# Mutating a nanobody against a PrcB C-terminal domain-containing protein

The target was a PrcB C-terminal domain-containing protein from Gammaproteobacteria, possibly a single domain of it: MKKTLRYLTLCALLPATPIQAGDFKVLQLQYIMPHEYPWVNVITTEADWGNFYYNELLPANGINCHFPTESPFEQDNPCLTGPPDVNFKTSQVIVGGLGLKPSSGFQAMVADVDTTQPADLVVNIIDGAPSDECILLPVISLEMMTLVVEKSDKPVKVNVQNATLHCETDGALSNY

The starting nanobody, numbered sequentially rather than by an antibody scheme, was: EVQLVESGGGLVQAGGSLRLSCVASGITISNRPMAWYRQPPGNERDWVATIFFVYTNYADSVKGRFTVSRDNAKNTLYLQMNSLEPEDTATYYCWDYKNRIWGQGTLVTVSS

Co-folded model of the target and the binder:
């Protein structure tokens, strides 16, 4: 109740934006797809969600479920936890990433999901790159974003805007 | 609210067959990891069978006799039990791994 009412209360407390175009939810998955280049996959059915999780995501992370062992209480087994619940009667999943990044400090952010355009469902992404003054780890990094959005027959279009992330006090990143 | 409701238990003679049902509400069972457990009288709850995605697995004591399946349209998990033995006498429970919720159970009694 409180979280649902808090959401409704937040909509009521925002006089200019009581209903944003295209509500979305970010799902946190334990694993990522190791795609080197930008990619997107739109998943519209329970079957395709299961196929992505069990046949693409888990195997890409070295987990093969076709030989499961007996386990009455395998709480940490990803084969038995499964993907997060999604109601595909009302929703679809958009999963994707921006590919390899050359250092720490990159941050992809969903700015919004625009459902109002007649031709497309538009996902607006900000690709935040760290500024030159940031203290960065020289490691390759990957991100994957998983969104639950309203179900739509429209094609999904992804727009990416670049932004510079500035470090302020001690080389830590800030979100401008 | 998530609920699991088992049914289909009863008295059956050894060598007979029975099909148990577990109707789920508040969740969609498609591809979902779910299981059947059983609790024989005076004993601990034992694992029987698991279904997840397109895979199934069975306890050694029931392999070849029991089959777990589901009907996504009815949001129902099934346990088909064939060649029943008196040792199969138990209260049978369905289990949702994700929410860690049991059903209320259905009693199966196998007479010799």

All structures and outcomes below came from computed predictions, not measurements, and real binding may differ.

## Round 1: F53Y and Y97T

The binder's F53, in CDR2, lay against the target's helical G50, N51, Y54 and N55, while Y97, in CDR3, touched target L80. Together, F53Y and Y97T made the binder far inferior to the starting design in predicted binding. No reliable bound arrangement emerged. An added hydroxyl at 53 or the lost ring at 97 could have been responsible.

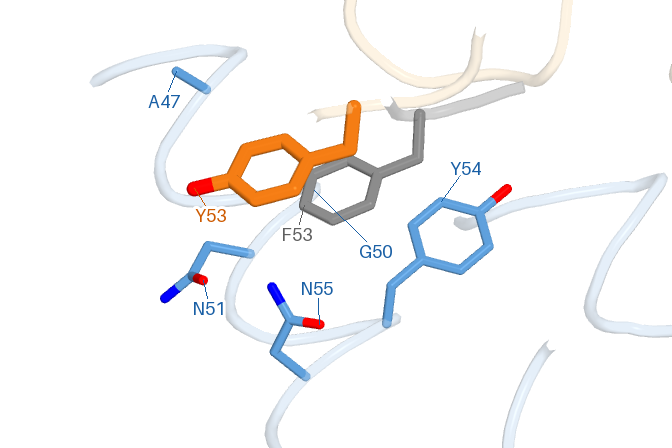
F53Y beside target G50, N51, Y54 and N55, with the old side chain gray, the new one orange and target residues blue. The close-ups each come from a single predicted structure, whose polar contacts are dashed; the text goes by what most predictions agree on, which may be fewer bonds.

## Round 2: Y58W and K98H

The binder's Y58, in CDR2, had no lasting target contact. K98, in CDR3, touched target T81, hydrogen-bonded to the P83 backbone and formed a salt bridge with D85. When Y58W and K98H were introduced, predicted binding was greatly weakened, and the complex became uncertain. Histidine, shorter and mostly neutral, would replace lysine poorly, although the tryptophan may also have contributed.

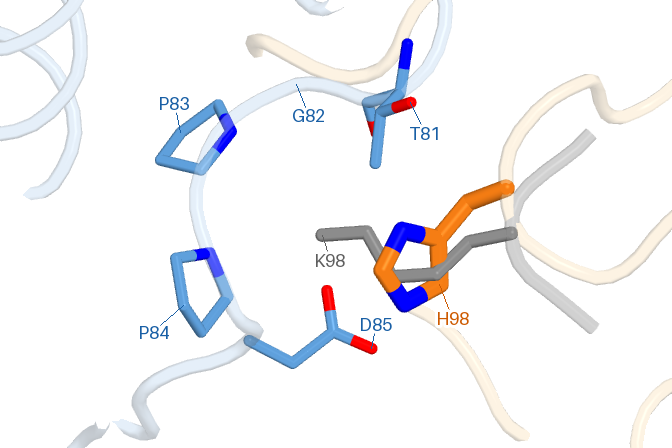
K98H near target T81, P83 and D85.

## Round 3: Y55I

The binder's Y55, in CDR2, rested against C65 and H66 in a target loop. With Y55I, expected affinity worsened. The binder could not be placed with confidence, perhaps because a short, branched side chain lacked tyrosine's reach and hydroxyl.

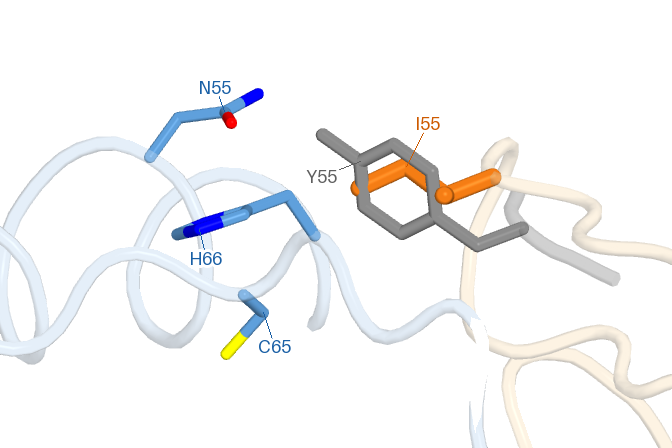
Y55I near target N55, C65 and H66.

## Round 4: R100K

The binder's R100, in CDR3, touched Q75 in a target loop. R100K left the modelled hold on the target about as it was. Lysine kept the charge but only grazed Q75, suggesting that this contact mattered little. The mutation was not kept.

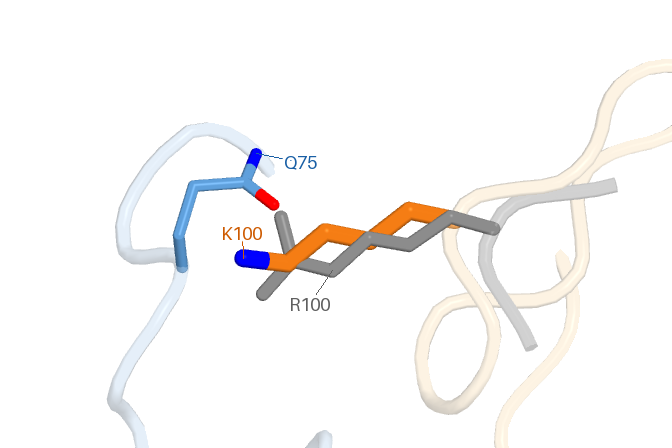
R100K beside target Q75.

## Round 5: R32I

The binder's R32, in CDR1, formed a salt bridge with the target's loop residue D85. In predicted binding, R32I made the binder far inferior to the starting design. No dependable complex was obtained, plausibly because isoleucine offered the acidic group neither charge nor hydrogen bonds.

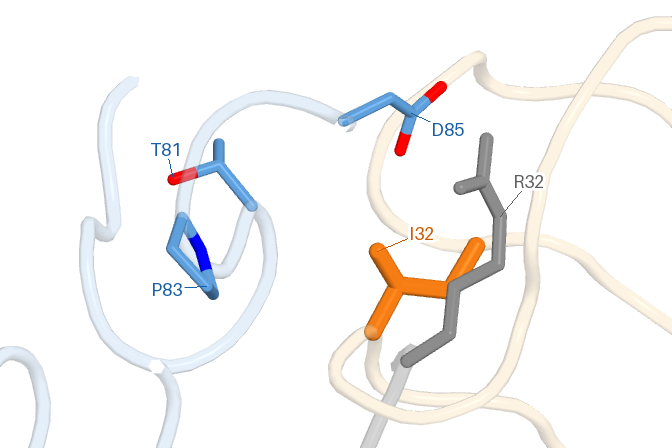
R32I near target T81, P83 and D85.

## Round 6: F52I and W95Y

The binder's F52, in CDR2, sat among target Y54, C65, P68 and C79, while W95, in CDR3, only brushed target P72. When F52I and W95Y were introduced, predicted binding was greatly improved, and this became the best design so far.

I52 kept Y54, P68 and C79 but left C65, and Y95 had no consistent target contact. The binder's N31 gained contact with target G50 and hydrogen bonds to E46 and, through its own backbone, Y54, while K98 lost its salt bridge. A smaller residue at 52 may have let CDR1 settle closer to the helix, but neither mutation was tested alone.

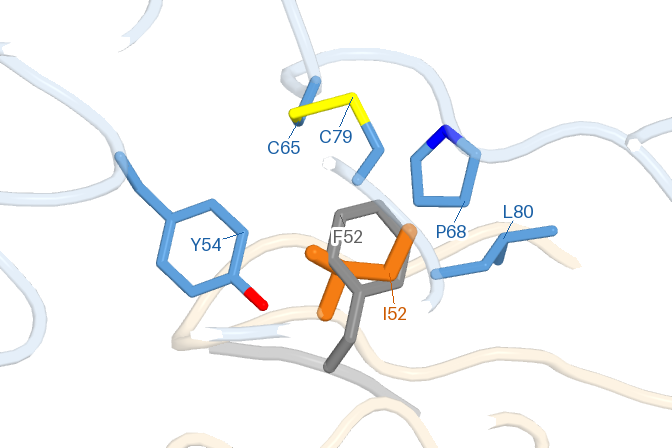
F52I among target Y54, C65, P68, C79 and L80.

## Round 7: F53S and Y55F

The binder's F53 now covered target G50, N51 and Y54, while Y55 hydrogen-bonded to target N55 and H66 and leaned on H66 and P68. With F53S and Y55F, expected affinity fell far below that of the best design so far.

S53 touched only Y54, F55 met C65 and H66 without hydrogen bonding, and the binder's N31 lost its newly gained hydrogen bonds. Removing a ring from the helix face and a hydroxyl from its partners could both have been costly.

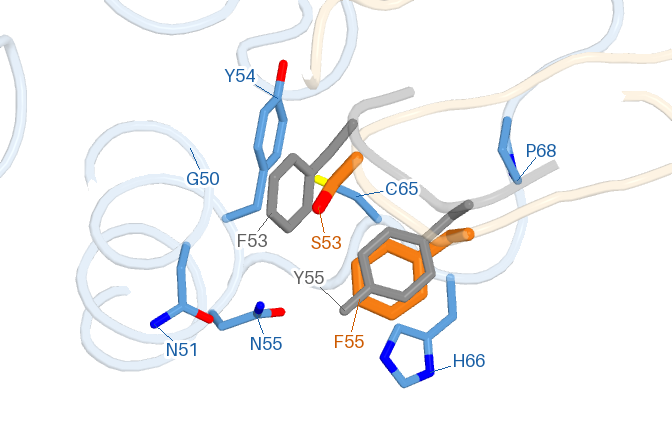
F53S and Y55F near target G50, N51, Y54, N55, H66 and P68.

## Round 8: P33N

The binder's P33, in CDR1, nestled against target L80, T81 and G82. P33N left the predicted hold much looser, with no trustworthy placement of the binder. Proline probably supplied a compact nonpolar surface and a rigid backbone, neither of which asparagine offers.

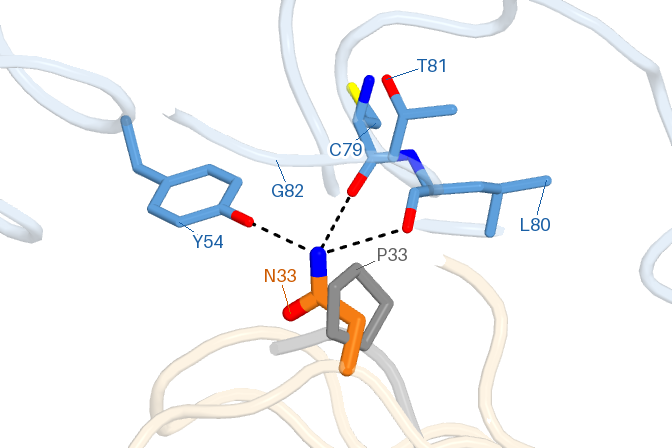
P33N near target L80, T81 and G82.

## Round 9: I52L

The binder's I52 contacted target Y54, P68 and C79. In modelled binding, I52L made the binder inferior to the best design so far. Leucine reached the same residues, so its partners did not explain the decline. Elsewhere, the binder's N31 lost its hydrogen bond to Y54, and K98 left T81 but regained D85. The different branching may have shifted the fit.

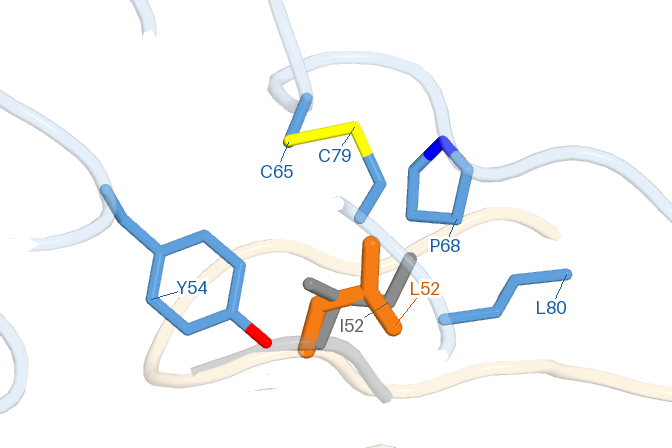
I52L among target Y54, P68 and C79.

## Round 10: Y97R

The binder's Y97 lay against target L80. When Y97R was introduced, predicted binding was greatly weakened. Arginine still touched L80 and formed a salt bridge with target E70, and the K98 bridge to D85 returned. These charge pairs apparently could not make up for losing an aromatic ring beside leucine.

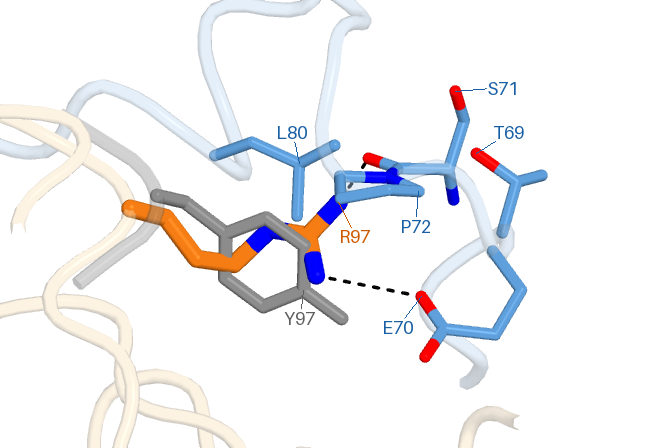
Y97R near target E70, P72 and L80.

## Round 11: N31D

The binder's N31, in CDR1, hydrogen-bonded to target E46, at both side chain and backbone, and to Y54, and also touched G50 and P83. With N31D, expected affinity worsened. Aspartate only skimmed E46, A47 and Y54, and the binder's P33 lost T81 and G82. Repulsion from the similarly charged E46 was a likely cause.

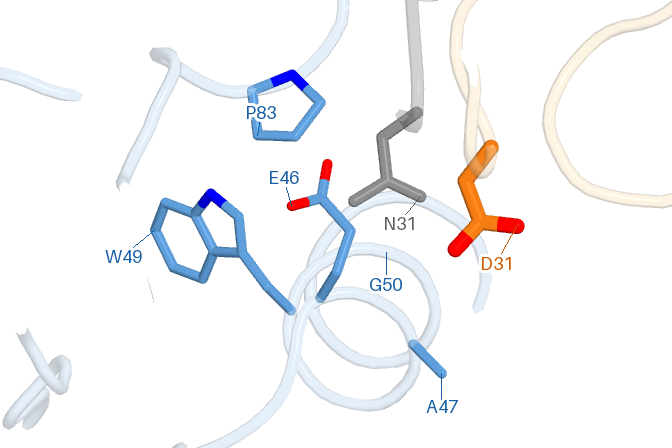
N31D near target E46, A47, G50 and P83.

## Round 12: N31D and Y97F

Next, N31D was paired with Y97F, replacing the binder's asparagine beside target E46 and its tyrosine against L80. The pair left the computed hold looser than in the best design so far. F97 touched P72 as well as L80, but D31 again made only faint contacts. The result resembled that of N31D alone, suggesting that phenylalanine neither rescued the aspartate nor added much harm.

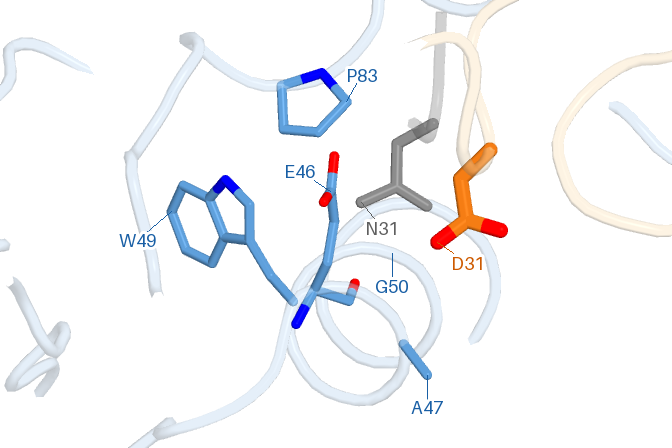
N31D, the CDR1 mutation of this pair, near target E46, A47, G50 and P83.

## Round 13: N31I

N31I replaced the same binder asparagine, with its hydrogen bonds to target E46 and Y54. In predicted binding, the mutant was superior, and it became the best design so far.

I31 lay against E46, G50 and P83 without those hydrogen bonds. The binder's W47 gained target T69, Y97 gained S71, and K98 recovered its salt bridge. Glycine, proline and the aliphatic stem of glutamate offer a largely nonpolar surface, which may explain why isoleucine outdid both asparagine and aspartate.

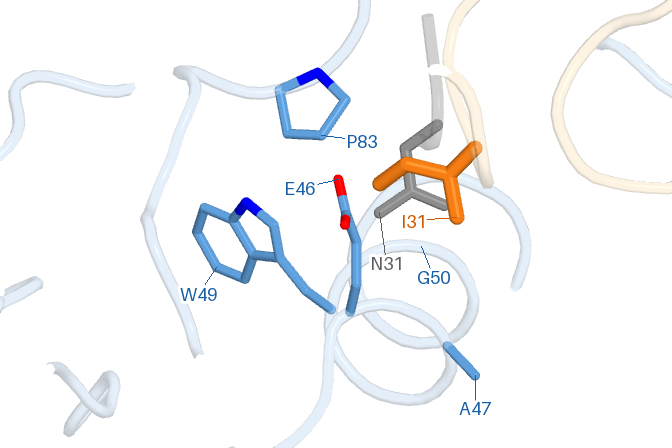
N31I beside target E46, G50 and P83.

## Round 14: P33G and Y97L

The binder's P33 now touched target L80 and G82, and Y97 spanned S71, P72 and L80. When P33G and Y97L were introduced, predicted binding was weakened. G33 made no persistent contact, L97 kept P72 and L80 but not S71, and the binder's W47 lost T69. Reduced packing at either site, or glycine's flexibility, could have been the cause.

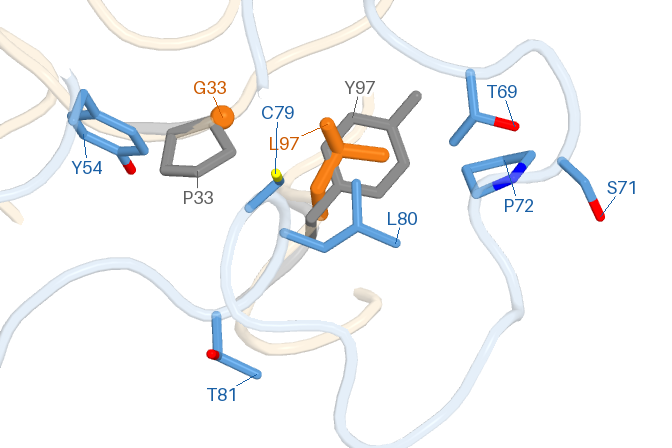
P33G and Y97L near target S71, P72, L80 and T81.

## Round 15: P33Y and Y97L

P33Y was then paired with Y97L, replacing the same binder residues around target L80. Expected affinity worsened sharply against the best design so far.

Y33 touched C79 and L80 and hydrogen-bonded to the T69 backbone, while L97 kept only L80. The binder's I52 lost L80, and K98 traded its backbone partner P83 for T81. Since Y97L was shared with the previous round, the steeper decline pointed to tyrosine at 33, whose bulk probably displaced its neighbours.

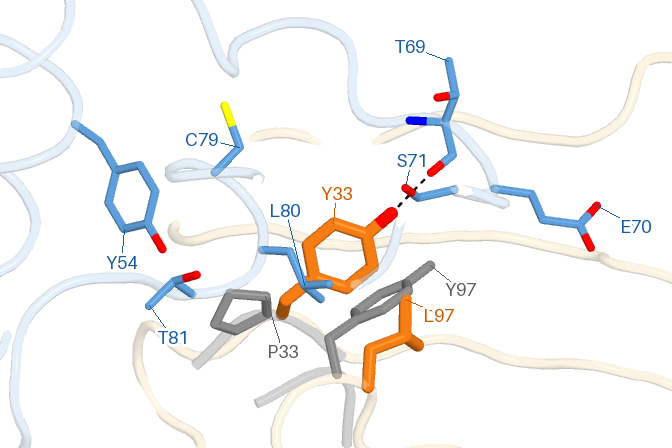
P33Y and Y97L near target T69, C79 and L80.

## The final design: N31I, F52I and W95Y

The best design overall came from round 13 and carried N31I, F52I and W95Y: EVQLVESGGGLVQAGGSLRLSCVASGITISIRPMAWYRQPPGNERDWVATIIFVYTNYADSVKGRFTVSRDNAKNTLYLQMNSLEPEDTATYYCYDYKNRIWGQGTLVTVSS

Its predicted binding was far better than that of the start, and its interface was modelled with confidence. In this complex the binder's Y95 touched target P72 and hydrogen-bonded to its backbone, an interaction not seen when the mutation first appeared.

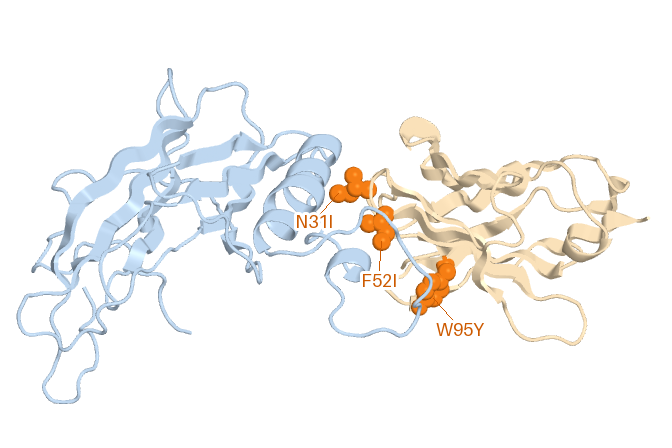
The whole final complex, with the target pale blue, the binder pale orange and side chains that differ from the start shown as orange spheres.

## What this target wants from a binder

The predictions favored closely fitting nonpolar side chains at the centre of the interface. These were isoleucine at binder position 31 against target E46, G50 and P83, proline at 33 against L80 and G82, and isoleucine at 52 among Y54, P68, C79 and L80. They also favored keeping the binder's aromatic F53 on the helix and Y97 over P72 and L80, although position 53 was only changed alongside other mutations.

Among the polar contacts, the predictions favored the binder's R32 paired with target D85 and its Y55 hydrogen-bonded to target N55 and H66. K98 appeared worth keeping, though its salt bridge also occurred in many poorer designs. Position 100 accepted arginine or lysine.

The predictions disfavored a negative charge at binder position 31, loss of the arginine at 32, replacement of the proline at 33, leucine at 52, isoleucine at 55 and arginine at 97. A new salt bridge or hydrogen bond was no guarantee of better predicted binding, and a good fit between the surfaces appeared to matter more.